Student: A methionine on one of the target's helices is ringed by side chains from a 76-residue minibinder. The target is a PTS EIIB type-4 domain-containing protein from the Terrabacteria group.

Its sequence is: MIKLVRLDERLIHGQVAIKWSRQLGINRIVVVNTEASKDIVIQKSLLMASPPNVKVAIKDIESSIKLLNDSRIDSVDVLVIVSEINDLLRITREVKGIQKINIGNYGRIAEKQSDLQRKSYARNLYLYDSEKAMLKEVVETNVPVFYQTIPDDPSVKLSELLKIGEKND

The starting binder is: GLSEEEIAEKMIEFFQAQRDLSFFKRVYKLLQKTEGLSFEEAARKLQEFLRKEGFKDVTAEEARAFLKHLRERLKQ

A model of the two together, with the target as the first chain:
Amino acid sequence: MIKLVRLDERLIHGQVAIKWSRQLGINRIVVVNTEASKDIVIQKSLLMASPPNVKVAIKDIESSIKLLNDSRIDSVDVLVIVSEINDLLRITREVKGIQKINIGNYGRIAEKQSDLQRKSYARNLYLYDSEKAMLKEVVETNVPVFYQTIPDDPSVKLSELLKIGEKND
Amino acid sequence: GLSEEEIAEKMIEFFQAQRDLSFFKRVYKLLQKTEGLSFEEAARKLQEFLRKEGFKDVTAEEARAFLKHLRERLKQ
């Protein structure tokens, strides 16, 4: 069961990953990141940073989609962590059985795409207009999408946070 | 008393609140450098490293628990 797909530019950071893993009863983490999939030092670092008794797989987007659509996923409880909005959108479109999508944090350390600064939409959410448009497409896939950094925080529907569905939308 | 696993879990939570992935990369490199040492010698090196990284209160017991946890994780 794919319990949660989380956008988190910091990947695994244990306070957050541990809290979500306990809340959801997670026994598997799939990290979707191309750089990490190619770098054994990053992979070992992520494994060391992960919650105990949780198995971790670190894959690029293509391998992640294959893994997440494998029927054997139905027998485990999976947290998917994705660092890029483009990869999140692809996962949302191409992976079946996603229960819900979480926007955890993005935009503080993400690579600049222009001289323009990202706009702040929440304490841990900064977006260019193009990135907001991609997150609008994620909301439109009918999987529930919420902003929440840790389980103790209030949950906010992403559509409400980004004002999707108002005039001029 | 906390079990060794509980100690290691609390240490990971604490480090991730304070440090990013680059810290864990440096930890991994230390583990590679200490592979040929006895467990106790490797644990002392880890304790010294953590203290230099700013974690001055890390005890020998905590360093041993953390090293055991890290080695078990890296086998998976």
């Amino acid at each position: 069961m794919i319990k949660l797909v989380r956008l988190d530019e910091r990947l695994i950071h244990g306070q957050v990953a541990i809290k979500w893993s306990r809340q959801l009863g997670i026994n598997r983490i799939v990290v979707v990141n191309t750089e990490a999939s190619k770098d054994i030092v990053i992979q070992k670092s992520l494994l060391m940073a992960s919650p105990p008794n949780v198995k971790v797989a670190i894959k690029d987007i293509e391998s992640s989609i294959k893994l997440l659509n494998d029927s054997r996923i139905d027998s485990v409880d999976v947290l998917v962590i994705v660092s890029e909005i483009n990869d999140l959108l692809r996962i949302t479109r191409e992976v079946k059985g996603i229960q819900k999508i979480n926007i955890g944090n993005y935009g503080r350390i993400a690579e600049k795409q222009s001289d323009l600064q990202r706009k702040s939409y929440a304490r841990n959410l900064y977006l260019y207009d193009s990135e907001k448009a991609m997150l609008k497409e994620v909301v439109e896939t009918n999987v529930p999408v919420f902003y929440q950094t840790i389980p103790d925080d209030p949950s906010v529907k992403l559509s409400e946070l980004l004002k999707i569905g108002e005039k001029n939308d | 008393g906390l079990s060794e696993e509980e100690i290691a879990e609390k240490m990971i939570e604490f480090f991730q609140a304070q440090r990013d992935l680059s810290f864990f990369k440096r930890v991994y490199k230390l583990l590679q450098k200490t592979e040929g040492l006895s467990f106790e010698e490797a644990a002392r090196k880890l304790q010294e490293f953590l203290r230099k990284e700013g974690f001055k209160d890390v005890t020998a017991e905590e360093a041993r628990a953390f090293l055991k946890h890290l080695r078990e994780r890296l086998k998976q």

Tutor: That is the target's Met48, and the binder meets it with Phe24, Val27 and Tyr28 from helix 2, and Leu70 and Leu74 from helix 4. All structures and binding effects here are computed, not measured. Each mutant is compared with the working design, meaning the best so far.

Student: Does asparagine in place of the binder's Gln16 weaken or strengthen the association?

Tutor: It is predicted to strengthen it, and this becomes the working design. Gln16, in helix 1, lies against the target's Gly14 and Ala49 and hydrogen-bonds to the Ala49 backbone. Asparagine keeps that bond and adds one between its own backbone and that of Gly14. The shorter amide may let the two main chains draw closer.

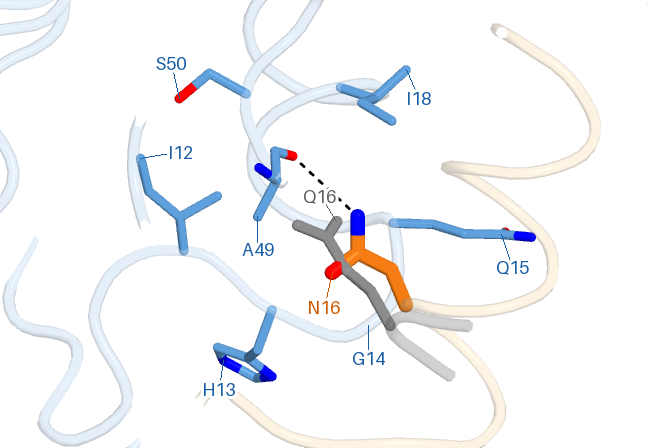
Asparagine (orange) in place of the binder's Gln16 (gray), with target residues including Gly14, Gln15 and Ala49 in blue. Throughout, dashed lines are the polar contacts of just the one model drawn; the text counts only contacts that most of the models share.

Student: How does isoleucine in place of Glu9 look for binding?

Tutor: Unremarkable, with predicted binding about the same, so Glu9 stays. Either side chain at this helix 1 position rests on the target's Pro52, which apparently gains little from a greasier partner. The binder's Arg73 adds a hydrogen bond to the target's Ser50, without evident benefit.

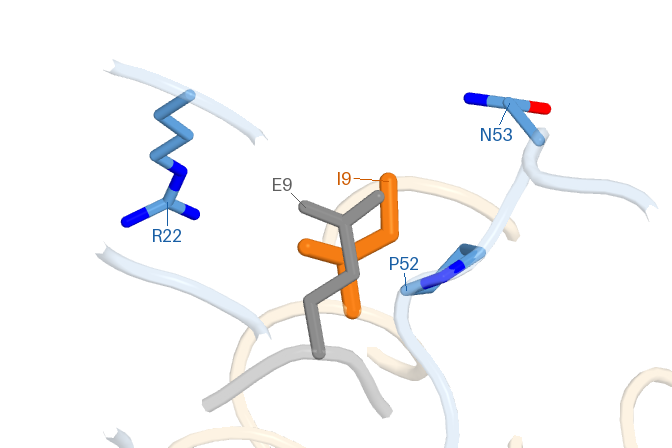
Isoleucine in place of Glu9, with the target's Arg22, Pro52 and Asn53.

Student: Would the mutant with isoleucine in place of Lys25 bind less well than the working design?

Tutor: No, it is expected to bind better, and the swap is kept. Both residues hydrogen-bond from the helix 2 backbone to the target's Ser45, and lysine's packing against the target's Val41 drops out in this model. No new contact explains the gain, though a compact, uncharged side chain may suit the hydrophobic neighborhood.

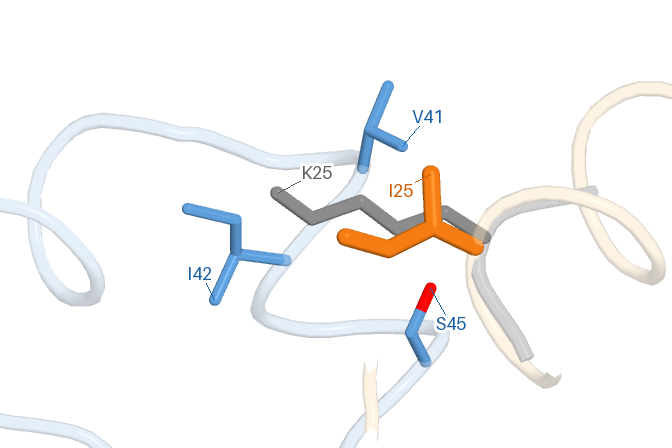
Isoleucine in place of Lys25, with the target's Val41, Ile42 and Ser45.

Student: Does methionine in place of the binder's Ile12 make it stick better?

Tutor: No, modelled binding gets worse, and the swap is dropped. From helix 1, isoleucine only grazes the target's Met48, Ala49, Ser50 and Pro52, whereas methionine settles against Ala49. Firmer contact need not help: the longer chain may crowd a tight space.

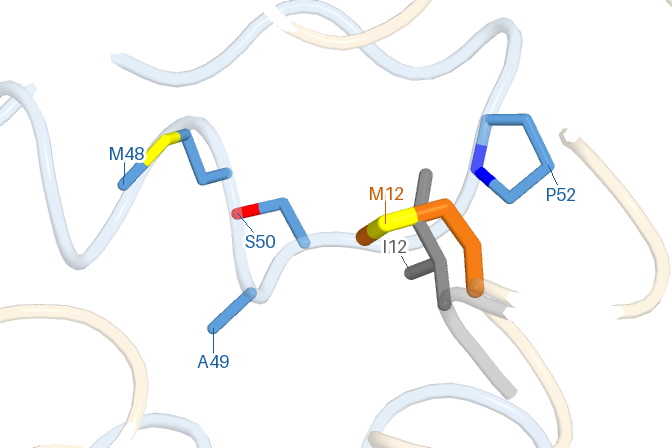
Methionine in place of the binder's Ile12, with the target's Met48, Ala49, Ser50 and Pro52.

Student: Tell me whether valine in place of that same Ile12 gains or loses affinity.

Tutor: It gains predicted affinity and joins the working design. Valine makes only light contact with the target's Ile18, Met48, Ala49 and Ser50. It is branched like isoleucine but one carbon smaller. With methionine worse and valine better, I infer that less bulk here lets the helix sit more comfortably.

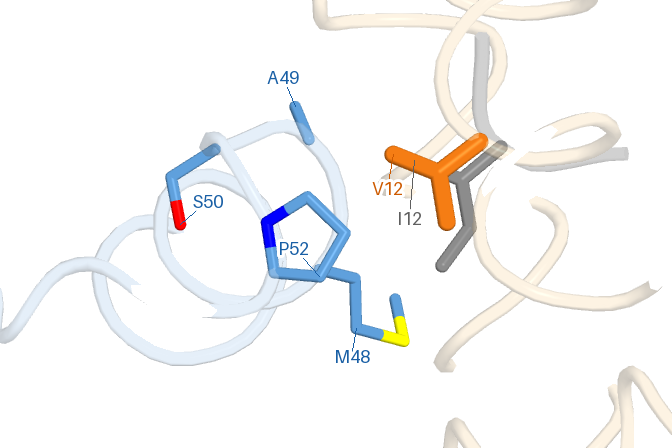
Valine in place of the binder's Ile12, with the target's Met48, Ala49, Ser50 and Pro52.

Student: Does leucine in place of Glu5 weaken or strengthen the association?

Tutor: Neither, by the prediction, so the working design stands. Glu5, early in helix 1, only brushes the target's Asn53 in the working design, and leucine finds no lasting partner. There seems little to lose at this edge.

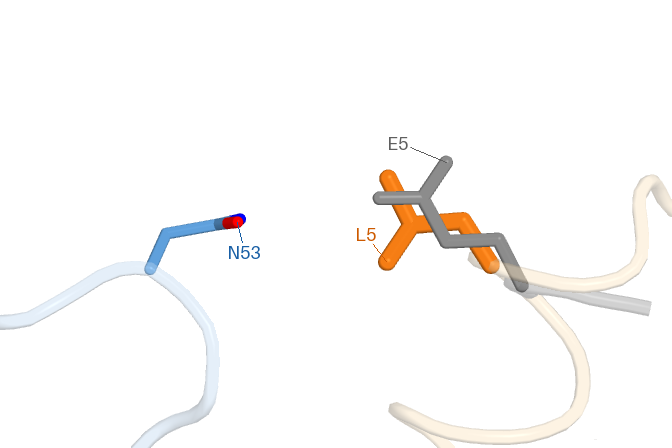
Leucine in place of Glu5, with the target's Asn53.

Student: How does glutamine in place of Glu13 look for binding?

Tutor: Poor; computed binding deteriorates, and Glu13 stays in helix 1. Glutamine preserves the backbone hydrogen bond to the target's Gln15 and the packing against its Ile18, but loses the salt bridge to its Arg22. Since the two side chains are nearly the same shape, the missing negative charge is the likely cause.

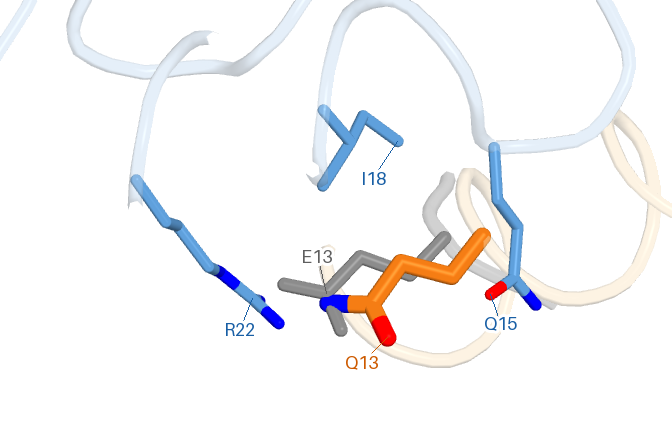
Glutamine in place of Glu13, with the target's Gln15, Ile18 and Arg22.

Student: Would the mutant with threonine in place of Leu21 bind less well?

Tutor: Yes, far less well in the prediction. Leu21, in helix 2, nestles against the target's Ser45 and Leu46, while the shorter, more polar threonine scarcely reaches Ser45. Helix 1 is affected too: the binder's Glu13 and Asn16 lose their hydrogen bonds to the target's Gln15, and Asn16 shifts its packing from the target's Ile18 to Gly14.

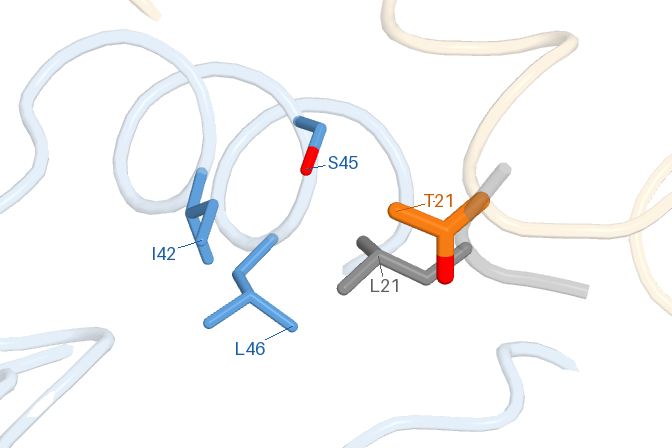
Threonine in place of Leu21, with the target's Ile42, Ser45 and Leu46.

Student: Does arginine in place of Leu21 make the binder stick better?

Tutor: No, it makes predicted binding far worse. Arginine has length, yet only skims the target's Leu11, Ile42 and Ser45, and the same helix 1 contacts disappear. A charged group is probably a poor match for this largely hydrophobic patch.

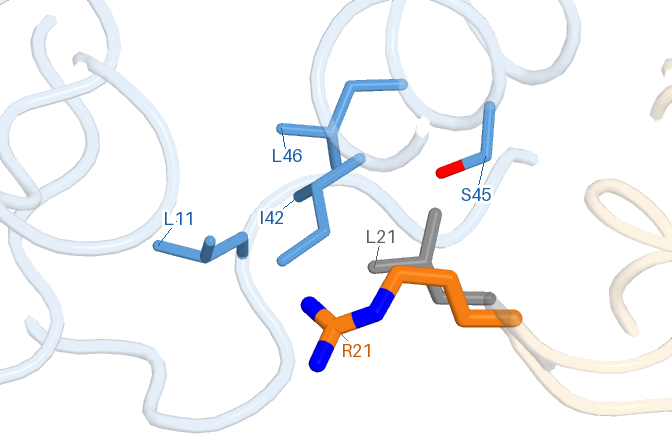
Arginine in place of Leu21, with the target's Leu11, Ile42, Ser45 and Leu46.

Student: Tell me whether leucine in place of Phe24 gains or loses affinity.

Tutor: It loses a great deal of predicted affinity. The ring of Phe24, in helix 2, spans the target's Ser45, Met48 and Ala49; leucine misses Met48. Among other shifts, the binder's Glu9 leaves the target's Pro52, and Asn16 loses a hydrogen bond to the target's Gly14 backbone. Hydrophobicity seems insufficient without the ring's breadth.

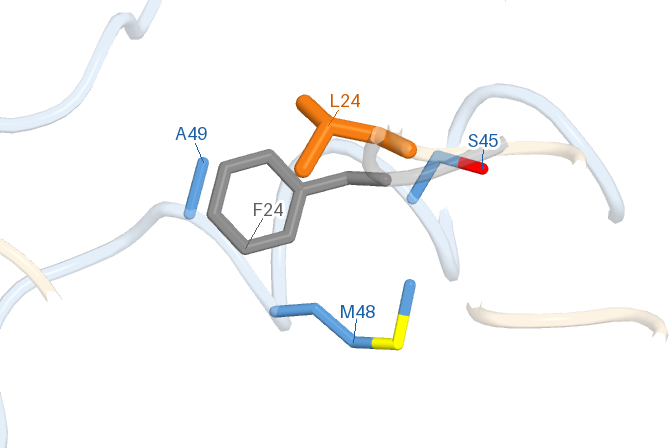
Leucine in place of Phe24, with the target's Ser45, Met48 and Ala49.

Student: Does glutamine in place of Leu21 weaken or strengthen the association?

Tutor: It weakens it greatly in the model, so Leu21 stays. Glutamine makes only glancing contact with the target's Ile42, Ser45 and Leu46, and the binder's Asn16 again loses its bond to the target's Gln15 backbone. Short, charged and neutral amide replacements all fare badly, suggesting that this spot needs leucine's nonpolar bulk.

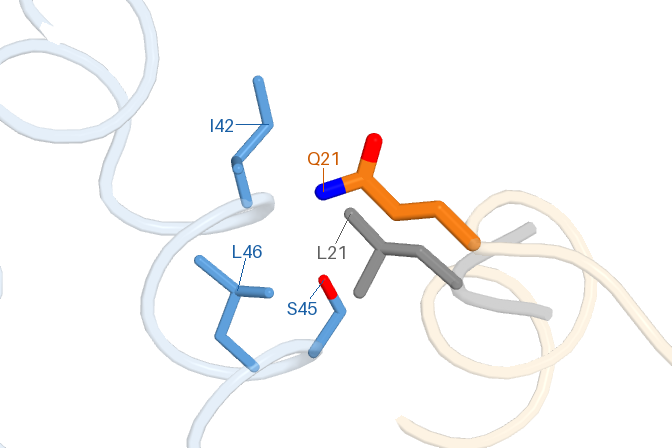
Glutamine in place of Leu21, with the target's Ile42, Ser45 and Leu46.

Student: How does leucine in place of Gln76 look for binding?

Tutor: Poor; binding is expected to deteriorate, so the swap is left out. Gln76, at the binder's tail, leans on the target's Leu47, whereas leucine holds no stable contact. The binder's Leu74 picks up Leu47, but its Asn16 loses the target's Ile18. Added hydrophobicity presumably offers little when the side chain does not stay on the target.

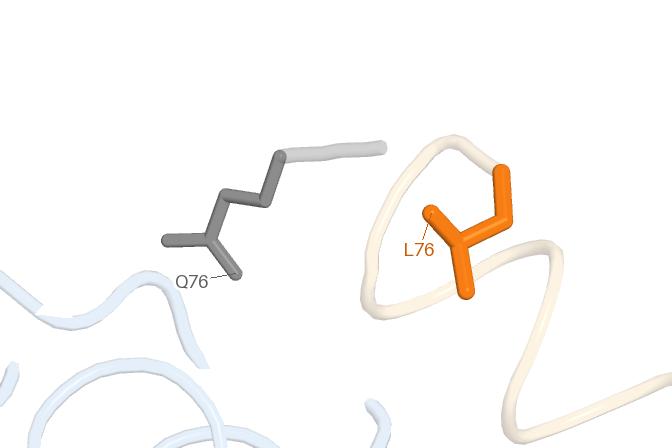
Leucine in place of Gln76, with the old binder laid onto the new pose and no target residue near enough to draw.

Student: Would the mutant with threonine in place of Glu5 bind less well?

Tutor: No, it is predicted to bind about as well, and Glu5 remains. The faint contact with the target's Asn53 goes, as does the packing of the binder's Arg73 against the target's Pro52. As with leucine, position 5 appears tolerant.

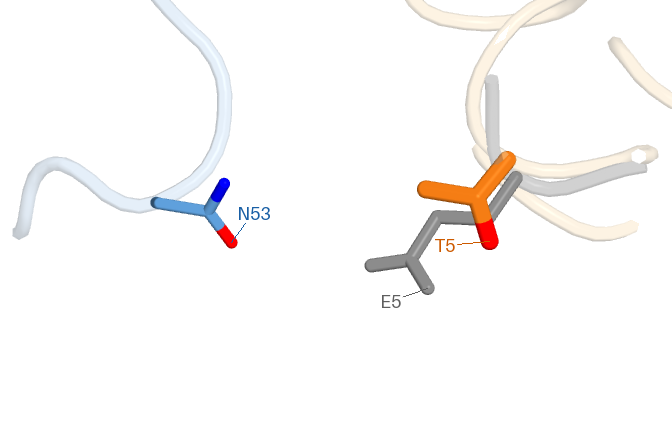
Threonine in place of Glu5, with the target's Asn53.

Student: Does arginine in place of Ile25 make the binder stick better?

Tutor: No, computed binding is far worse. Ile25 only lightly meets the target's Val41 and Ser45 in the current working design, while arginine lies against Val41 and bonds to Ser45 through its backbone. Those contacts do not explain the loss, although the binder's Arg73 also slips off the target's Pro52. Lysine trails isoleucine too, so a long, positive side chain may be unwelcome.

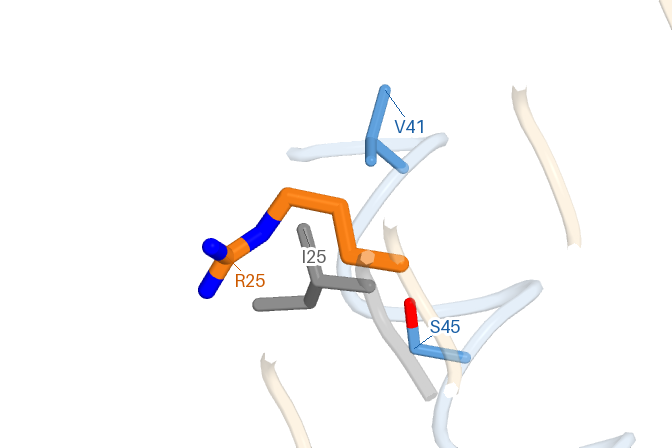
Arginine in place of Ile25, with the target's Val41 and Ser45.

Student: Tell me whether tyrosine in place of Ile25 gains or loses affinity.

Tutor: Its predicted affinity falls sharply, and Ile25 stays. This mutant cannot be placed reliably on the target, so its contacts offer no explanation. Tyrosine is uncharged, which hints that size also matters beside the target's Val41 and Ser45.

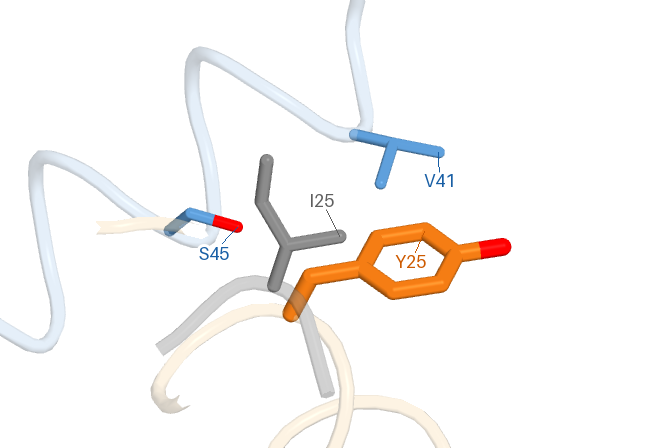
Tyrosine in place of Ile25, with the target's Val41 and Ser45.

Student: Does tryptophan in place of Arg73 weaken or strengthen the association?

Tutor: It is predicted to weaken it severely, so Arg73 is retained. From helix 4, arginine hydrogen-bonds to the target's backbone at Leu47, Pro51, Pro52 and Val54, and also to its Ser50. The mutant's binding arrangement is too uncertain to read, but tryptophan's rigid ring and lone NH probably cannot replace that network.

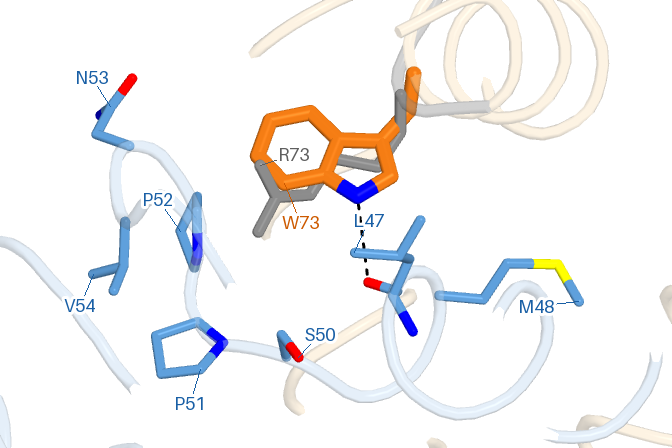
Tryptophan in place of Arg73, with target residues including Leu47, Ser50, Pro51, Pro52 and Val54.

Student: How does lysine in place of Phe24 look for binding?

Tutor: Very poor; modelled binding deteriorates greatly, and Phe24 stays. Lysine keeps the target's Ser45 but gives up Met48 and Ala49. Helix 1 gains some contacts, yet the binder's Glu13 loses its salt bridge to the target's Arg22. Like leucine, lysine seems unable to cover the surface that the ring does.

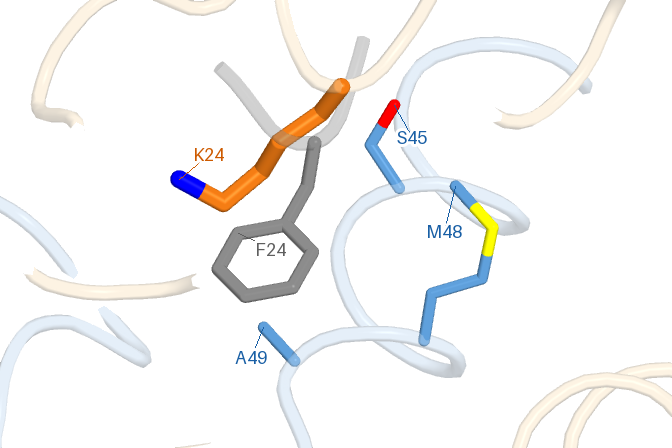
Lysine in place of Phe24, with the target's Ser45, Met48 and Ala49.

Student: Would the mutant with arginine in place of Phe14 bind less well?

Tutor: No, it is expected to bind better, and the swap is carried forward. Phe14, in helix 1, hardly reaches the target's Gln15, and arginine has no persistent target contact, so the interface does not explain the gain. A polar residue may simply suit this part of the binder better.

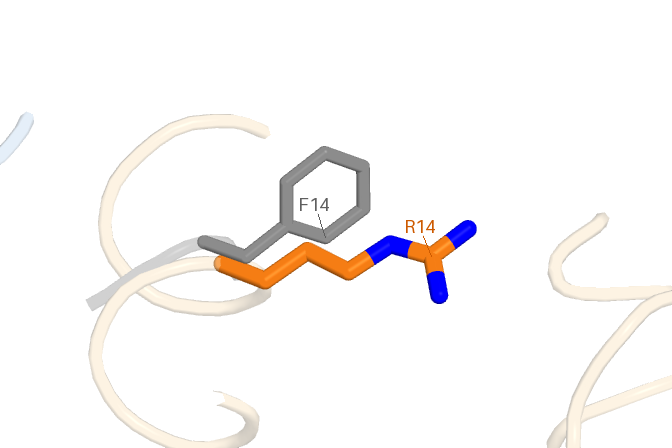
Arginine in place of Phe14, with no target residue near enough to draw.

Student: Which design comes out best overall?

Tutor: The one carrying valine in place of Ile12, arginine in place of Phe14, asparagine in place of Gln16 and isoleucine in place of Lys25. It is predicted to bind far better than the start, and its interface is modelled with confidence.

Its sequence is: GLSEEEIAEKMVERFNAQRDLSFFIRVYKLLQKTEGLSFEEAARKLQEFLRKEGFKDVTAEEARAFLKHLRERLKQ

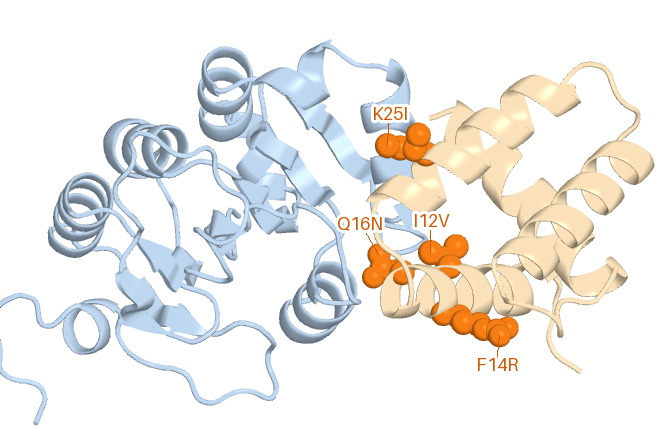
The whole final complex, with the target pale blue, the binder pale orange and the side chains that differ from the start as orange spheres.

Student: What does this target want from a binder?

Tutor: The predictions favor hydrophobic cover for the target helix running from Val41 to Ala49. On the binder, that means leucine at 21, the phenylalanine ring at 24 and a compact isoleucine at 25. The binder's Val27, Tyr28, Leu70 and Leu74 complete the ring around the target's Met48, though no swap tests them.

Around that core, they favor specific polar partners: Arg73 for the target's backbone from Leu47 to Val54, a negative Glu13 for the target's Arg22, and the short Asn16 for the target's backbone at Gly14, Gln15 and Ala49. A small valine suits binder position 12, and arginine is preferred at 14 for unclear reasons, while positions 5 and 9 tolerate the swaps tried.

They disfavor polar residues at 21, losing the ring at 24, long or bulky side chains at 12 and 25, neutralizing Glu13, tryptophan at 73 and leucine at 76.